# Shaping a minibinder against an Acaryochloris DUF4327 protein

A tryptophan set in a helix is the most distinctive residue of this site on the DUF4327 domain-containing protein from Acaryochloris. Its neighbours include a second tryptophan, lysines and loops rich in polar residues. The binder is a helical minibinder of 85 residues. All structures and binding effects here are computed estimates, and only experiments could confirm them.

Target sequence: MTPAVLHPMGKLQRQVQSLVNSQKLKPTDSLWKVGLLFPDKWSYLKDELIDFEFSMQDPIASFLEVETWEDE

Starting binder: SSKVIKLLKKNEKILERIAKILMNGEKPSESDVSTAEEAINDVDAELNILMSGGSDSSETEKIIKALEALRDIFEMMLDFLKKRL

A model of the two together, with the target as the first chain:
Amino acid sequence: MTPAVLHPMGKLQRQVQSLVNSQKLKPTDSLWKVGLLFPDKWSYLKDELIDFEFSMQDPIASFLEVETWEDE
Amino acid sequence: SSKVIKLLKKNEKILERIAKILMNGEKPSESDVSTAEEAINDVDAELNILMSGGSDSSETEKIIKALEALRDIFEMMLDFLKKRL
């Protein structure tokens, strides 16, 4: 049985959730802060967030509420 | 690369302050716009140094990518600040 391929934004979401759980990020912090923490992925991150209709001013909590990142 | 580290830390603090203004719906000041413009200029100056130095190291490439992302973030923030000024 082959494991399912995880969406890259789902992996990022789990990394951000881990930082919130360890109190290194606050859920009220802006998504701009995620861009600073993962600068080597910024171009990809920006494009994906725009495609999902996020603004970089939105709080991290909104990003963490997404249940699935699958595209058709 | 102490200069680059200091630049990144300074700009992280500036970004956090400006992001709070925008998230809270506060009216930015001319000083906030000037701060963002200066941050962009500082990042551009460092990028010019790194790219003209001829270093092809993996570490230099990572720093360039970080500075390019930071500049793009500040340019987007500058647009938002000017719309709310």

Each step edits the working design, the best binder so far, and is compared with it. Edits carry forward only where stated.

## Helix 1 of the binder

Step 1 is Met23→Leu. The starting binder cannot be placed reliably on the target, so Met23 has no assignable partners. The edit is expected to hurt. Placement remains uncertain with leucine, leaving no contacts to explain why.

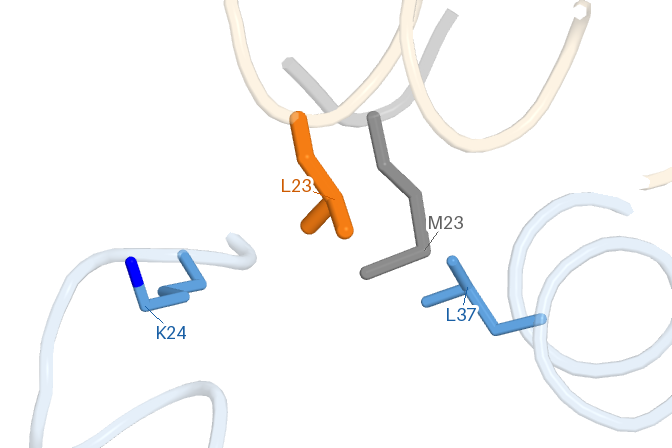
Met23→Leu near target Lys24 and Leu37, with the old binder laid onto the new pose, the old side chain gray, the new one orange and target residues blue. Dashes in these pictures mark polar contacts in a single prediction; a bond that most other predictions lack is treated as absent in the text.

Step 2 makes Ala19→Asp/Met23→Arg, again at positions without defined partners. This variant is far more likely to bind, by the model, and becomes the working design. Asp19 hydrogen-bonds to target Ser30 and Trp32 and rests against the tryptophan. Arg23 hydrogen-bonds to the target's Ser30 and Thr28 backbone and lies along Gln57. These directional bonds probably fix the binder's orientation in a way that alanine and methionine cannot.

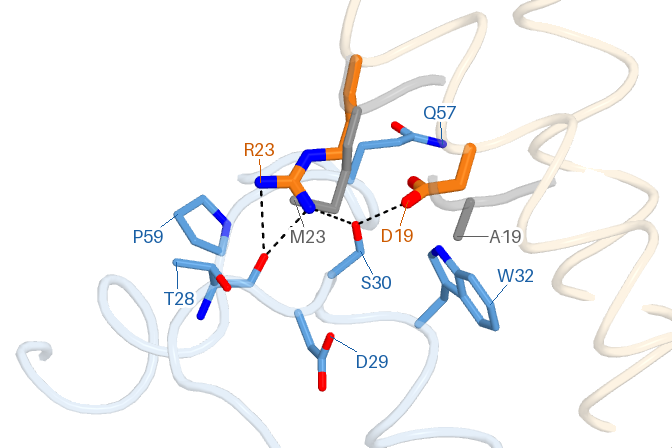
Ala19→Asp/Met23→Arg with target Thr28, Ser30, Trp32 and Gln57.

## Helices 1 and 3 around the target tryptophans

Step 3 tries Glu16→Asn/Ile73→Phe. Glu16 touches target Trp32 and forms a salt bridge with Lys33, while Ile73, on helix 3, sits among target Trp32, Leu36, Trp42 and Met56. The pair is expected to hurt badly. No reliable binding geometry remains, perhaps because the charge pair is gone, the ring crowds the hydrophobic patch, or both.

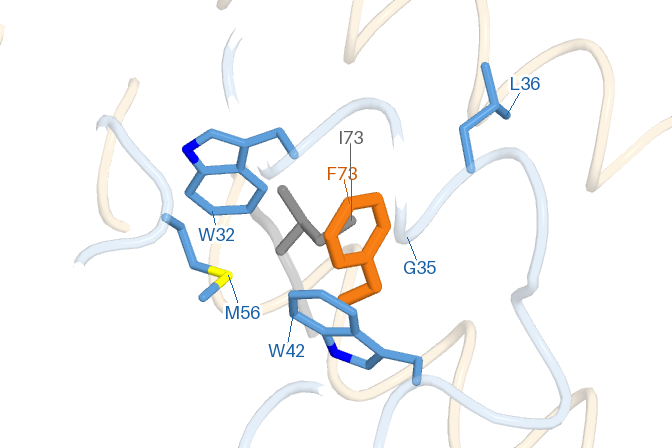
Ile73→Phe among target Trp32, Leu36, Trp42 and Met56.

In step 4, Ala69→Tyr/Leu70→Ala changes an alanine lying against target Pro39 and Trp42 and a leucine touching target Leu36. By the model, binding becomes much less likely. The binder has no settled position; tyrosine may be too large for the alanine's space, while Ala70 may leave a gap.

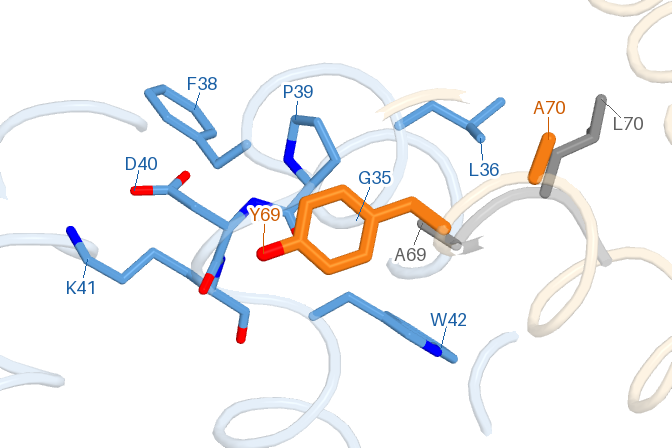
Ala69→Tyr/Leu70→Ala laid onto the earlier pose, near target Leu36, Pro39 and Trp42.

Step 5, Asp19→Phe/Ala69→Leu, replaces the aspartate bonded to target Ser30 and Trp32, along with the alanine beside target Pro39 and Trp42. These edits are expected to hurt greatly, and the predicted complex is unreliable. Phenylalanine cannot supply the aspartate's hydrogen bonds, and added bulk at 69 may contribute.

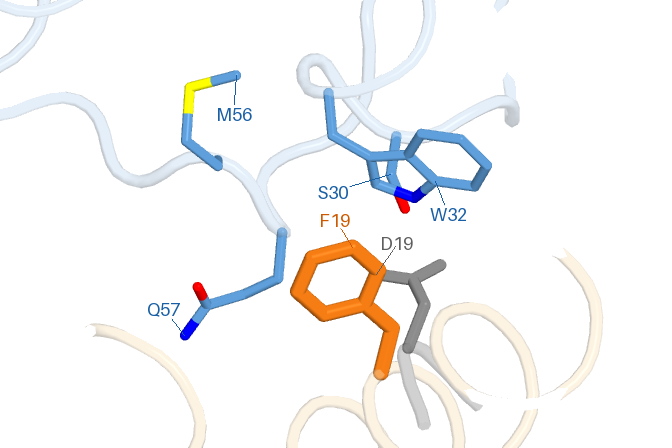
Asp19→Phe with target Ser30, Trp32, Met56 and Gln57.

Step 6 is Asp19→Lys/Asp72→Glu. Asp19 holds target Ser30 and Trp32, and Asp72 hydrogen-bonds to target Trp42 and pairs with Lys46. The model makes this variant far less likely to bind and cannot place it with confidence. Lysine is the likelier culprit, since it puts a hydrogen-bond donor where an acceptor was.

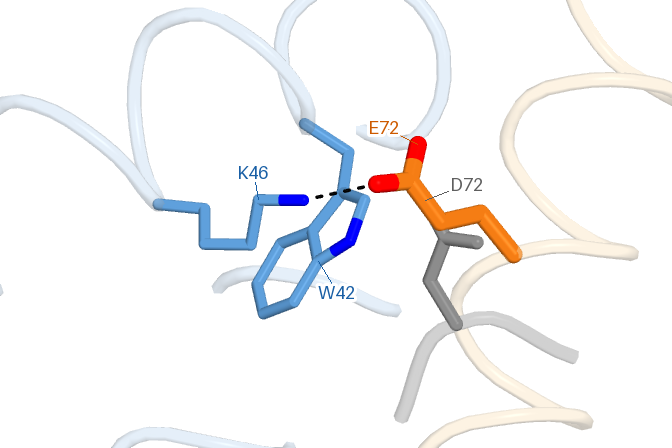
Asp72→Glu beside target Trp42 and Lys46.

Step 7 makes Asp19→Met alone, at the contact with target Ser30 and Trp32. It is expected to hurt severely. Met19 touches target Trp32, Met56 and Gln57 but makes no hydrogen bonds. Binder Arg23 also loses the target's Thr28 backbone, and binder Met77 leaves target Trp32 and Met56. This isolates position 19, where nonpolar contact apparently cannot replace the polar network.

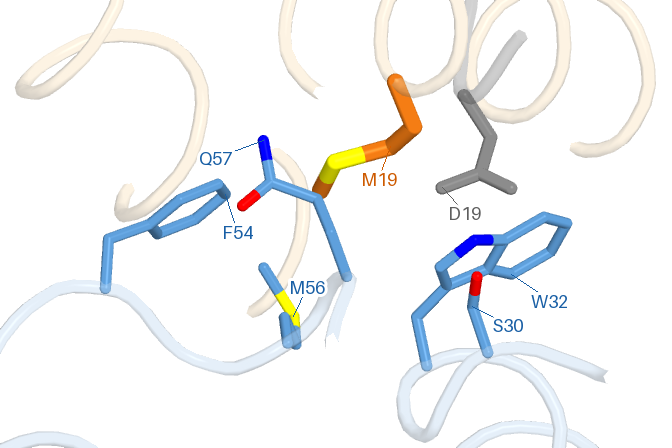
Asp19→Met with target Ser30, Trp32, Met56 and Gln57.

With Asp19→Asn/Ile73→Ser, step 8 alters that same aspartate and the isoleucine between the target tryptophans. Binding is far less likely, by the model, and no dependable pose emerges. Asparagine keeps the aspartate's shape without its charge, and serine gives up hydrophobic surface; either could be responsible.

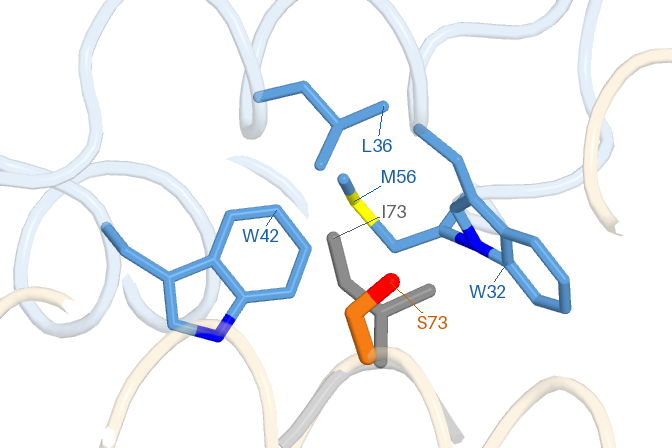
Ile73→Ser among target Trp32, Leu36, Trp42 and Met56.

Step 9 revisits these two neighbours of target Trp32 with Asp19→Gly/Ile73→Leu. The combination is expected to hurt a great deal, and the binder's position is unresolved. Glycine removes the bonding side chain and tends to loosen helices, which could be enough to mask any effect of leucine.

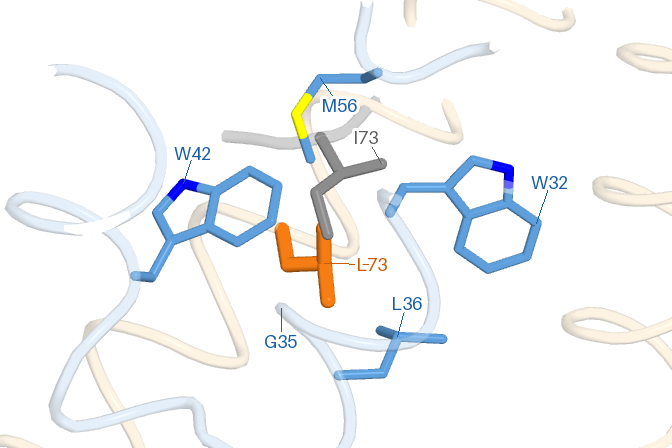
Ile73→Leu among target Trp32, Leu36, Trp42 and Met56.

## The target loops and Lys46

Step 10 makes Phe80→Glu, replacing a helix 3 ring that leans on target Met56 and Gln57. The edit is expected to help and joins the working design. Glu80 has no lasting contact with the target, so contacts do not explain the gain. Possibly this peripheral position suits a water-friendly side chain.

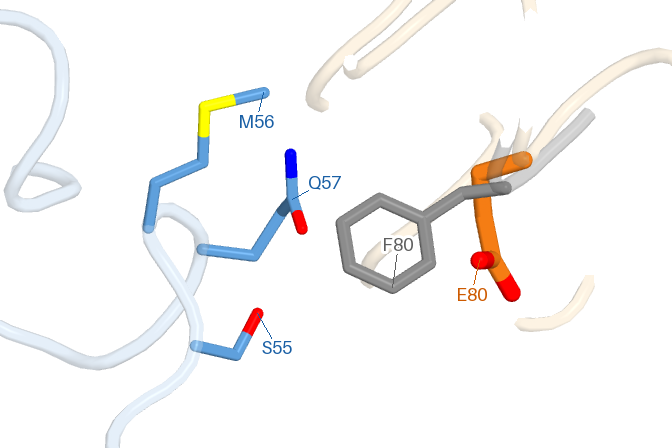
Phe80→Glu near target Ser55, Met56 and Gln57.

Step 11 tests Arg23→Glu/Asp72→Glu. Arg23 engages target Thr28, Ser30 and Gln57, and Asp72 engages target Trp42 and Lys46. The result is less likely to bind, by the model. Glu72 keeps the aspartate's interactions while Glu23 falls out of steady contact, which points to the missing arginine.

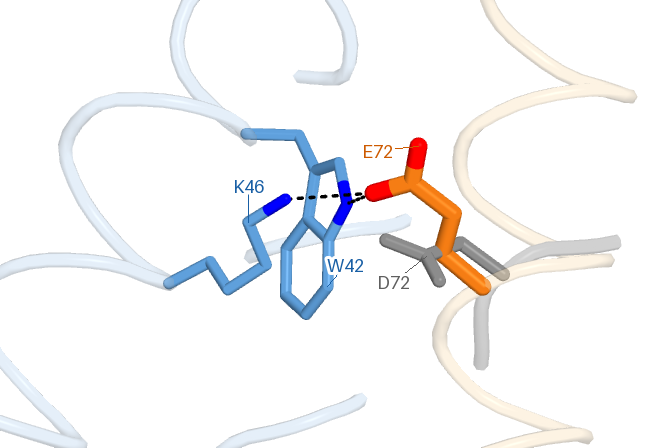
Asp72→Glu with target Trp42 and Lys46.

## The surface from target Trp32 to Trp42

In step 12, Glu12→Phe/Leu15→Phe replaces a glutamate that grazes target Trp32 and a leucine resting on it. The change is expected to hurt. Phe12 finds no stable partner, and Phe15 spreads over target Trp32, Lys33 and Leu36. Binder Glu16 and Asp19 both lose the tryptophan, including the aspartate's hydrogen bond, so the ring at 15 seems to displace useful neighbours.

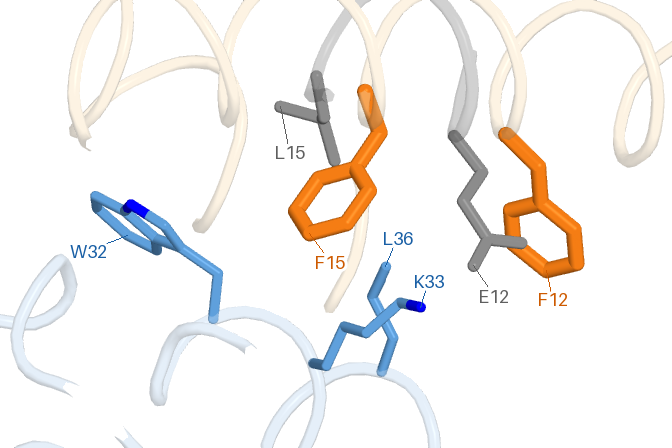
Glu12→Phe/Leu15→Phe with target Trp32, Lys33 and Leu36.

Step 13 is Leu15→Ile/Glu16→Tyr. Both old residues touch target Trp32, and Glu16 also pairs with target Lys33. By the model, this binder is less likely to bind. The new residues still meet the tryptophan, but the salt bridge disappears, a plausible cause, and binder Met77 parts from target Met56.

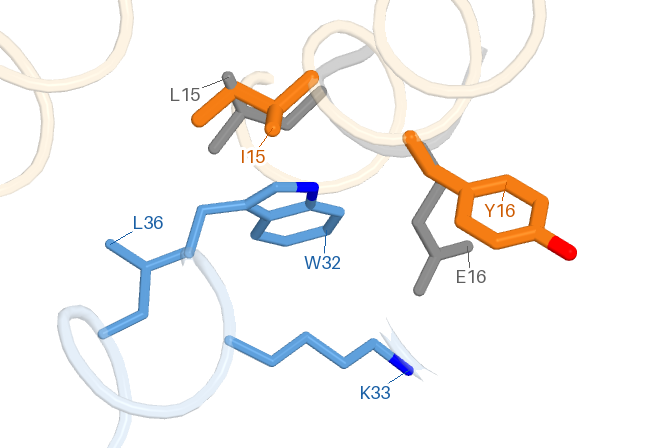
Leu15→Ile/Glu16→Tyr with target Trp32, Lys33 and Leu36.

Step 14, Glu12→Asp/Arg23→Met, shortens the glutamate at the edge of target Trp32 and replaces the arginine bonded to target Thr28 and Ser30. Together they are expected to hurt. Asp12 makes no persistent contact, Met23 keeps only target Gln57, and binder Met77 loses target Met56. As in step 11, the arginine's hydrogen bonds are probably missed.

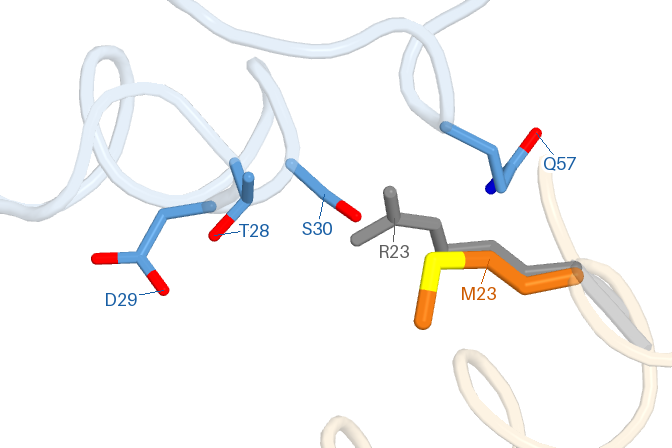
Arg23→Met near target Thr28, Asp29, Ser30 and Gln57.

Step 15 introduces Asp19→Lys/Met76→Asp. Asp19 bonds to target Ser30 and Trp32, while Met76 lies against target Trp42, Lys46 and Met56. Binding becomes much less likely, by the model, with no trustworthy arrangement of the chains. Beyond the loss of Asp19, burying a charge at 76 may be costly.

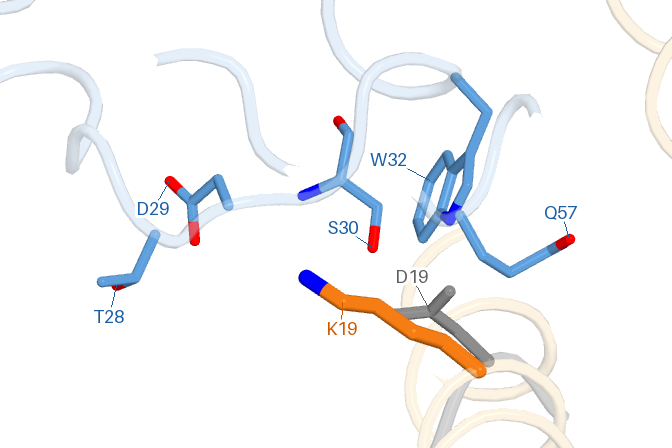
Asp19→Lys laid onto the earlier pose, near target Thr28, Ser30, Trp32 and Gln57.

In step 16, Leu15→Phe/Asp72→Ser changes the leucine on target Trp32 and the aspartate linking target Trp42 and Lys46. This is expected to hurt sharply. Phe15 again reaches target Trp32, Lys33 and Leu36 as binder Glu16 and Asp19 lose that tryptophan. Ser72 keeps a hydrogen bond to target Trp42 but lacks the salt bridge, which may explain a larger setback than in step 12.

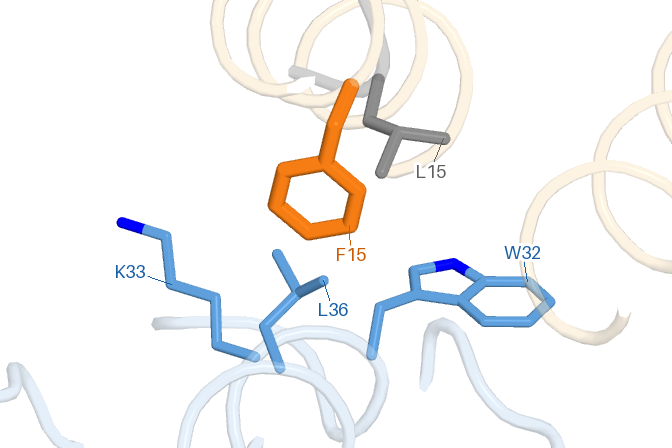
Leu15→Phe with target Trp32, Lys33 and Leu36.

## Around target Leu36 and Met56

Step 17 makes Leu15→Tyr/Leu70→Tyr, at leucines touching target Trp32 and Leu36 respectively. The model finds the variant less likely to bind. Tyr70 retains its partner, and Tyr15 covers target Trp32, Lys33 and Leu36 and hydrogen-bonds to the lysine's backbone. Binder Glu16 and Asp19 again lose the tryptophan, which apparently outweighs the new bond.

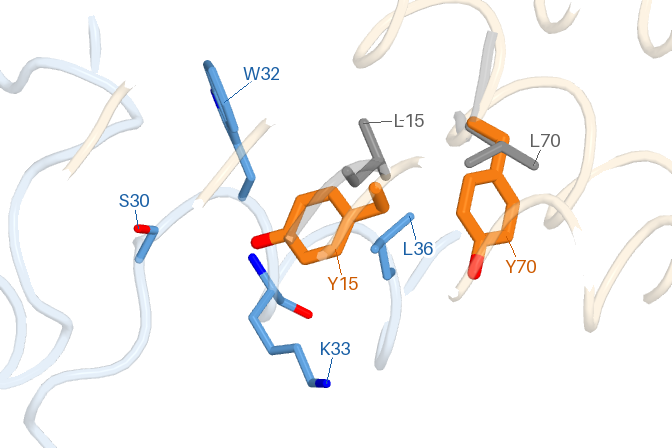
Leu15→Tyr/Leu70→Tyr with target Ser30, Trp32, Lys33 and Leu36.

Step 18, Leu70→Tyr/Ile73→Phe, edits the leucine on target Leu36 and the isoleucine in the hydrophobic patch. It is expected to hurt heavily. Tyr70 stays on target Leu36, and Phe73 meets target Trp32, Gly35, Leu36 and Trp42 but not Met56. Binder Ala66 and Ala69 lose target Pro39, suggesting that the added bulk shifts helix 3.

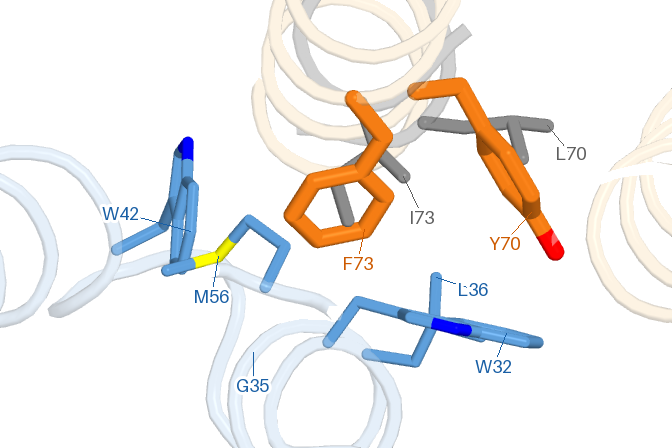
Leu70→Tyr/Ile73→Phe with target Trp32, Gly35, Leu36, Trp42 and Met56.

Step 19 is Leu70→Arg/Met77→Ser. Leu70 touches target Leu36, and Met77 touches target Trp32 and Met56. The variant is more likely to bind, by the model, and both edits are kept. Arg70 still lies against target Leu36, and Ser77 hydrogen-bonds to target Gln57. Binder Glu12 gains target Leu36 as binder Ile73 loses it, and binder Asp72 settles against target Lys46. The new hydrogen bond may contribute, but neither edit is tested alone.

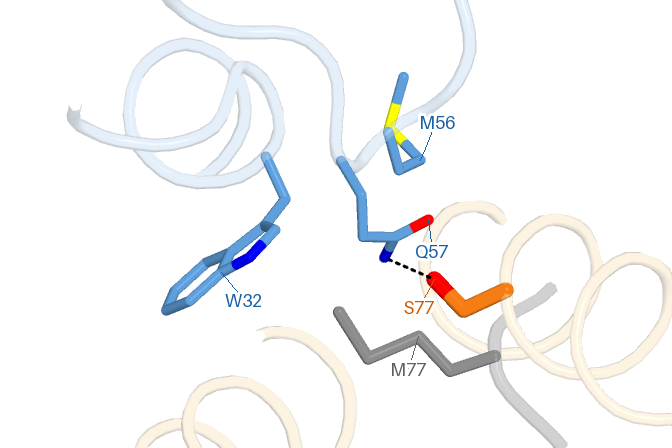
Met77→Ser near target Trp32, Met56 and Gln57.

## The whole interface

The best design overall carries Ala19→Asp/Met23→Arg/Leu70→Arg/Met77→Ser/Phe80→Glu. Its interface is confidently predicted, and by the model it is far more likely to bind than the starting binder.

Final binder: SSKVIKLLKKNEKILERIDKILRNGEKPSESDVSTAEEAINDVDAELNILMSGGSDSSETEKIIKALEARRDIFEMSLDELKKRL

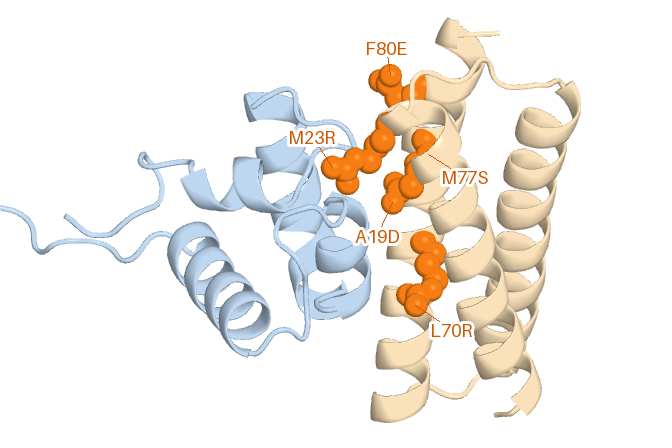
The final complex, with the target pale blue, the binder pale orange and side chains that differ from the start as orange spheres.

On binder helix 1, the predictions favor a polar anchor: aspartate at 19 for target Ser30 and Trp32, and arginine at 23 for the target's Ser30 and Thr28 backbone. Asp19 has the firmest support, since every variant replacing it fares far worse, including one with no other edit. Beside it, they favor leucine at 15 against target Trp32 and glutamate at 16 opposite target Lys33.

On binder helix 3, they favor isoleucine at 73 between the target tryptophans, methionine at 76 against target Trp42, Ile50 and Met56, a small residue at 69, and an acid at 72 for target Trp42 and Lys46. The margins can be polar, with Glu80 and the pair Arg70 and Ser77.

Most of these preferences rest on paired edits. With that caution, the predictions argue against removing the polar anchor or salt bridges, putting polar residues at binder positions 73 or 76, and placing aromatic rings at 15, 69 or 73, even where a ring touches more of the target.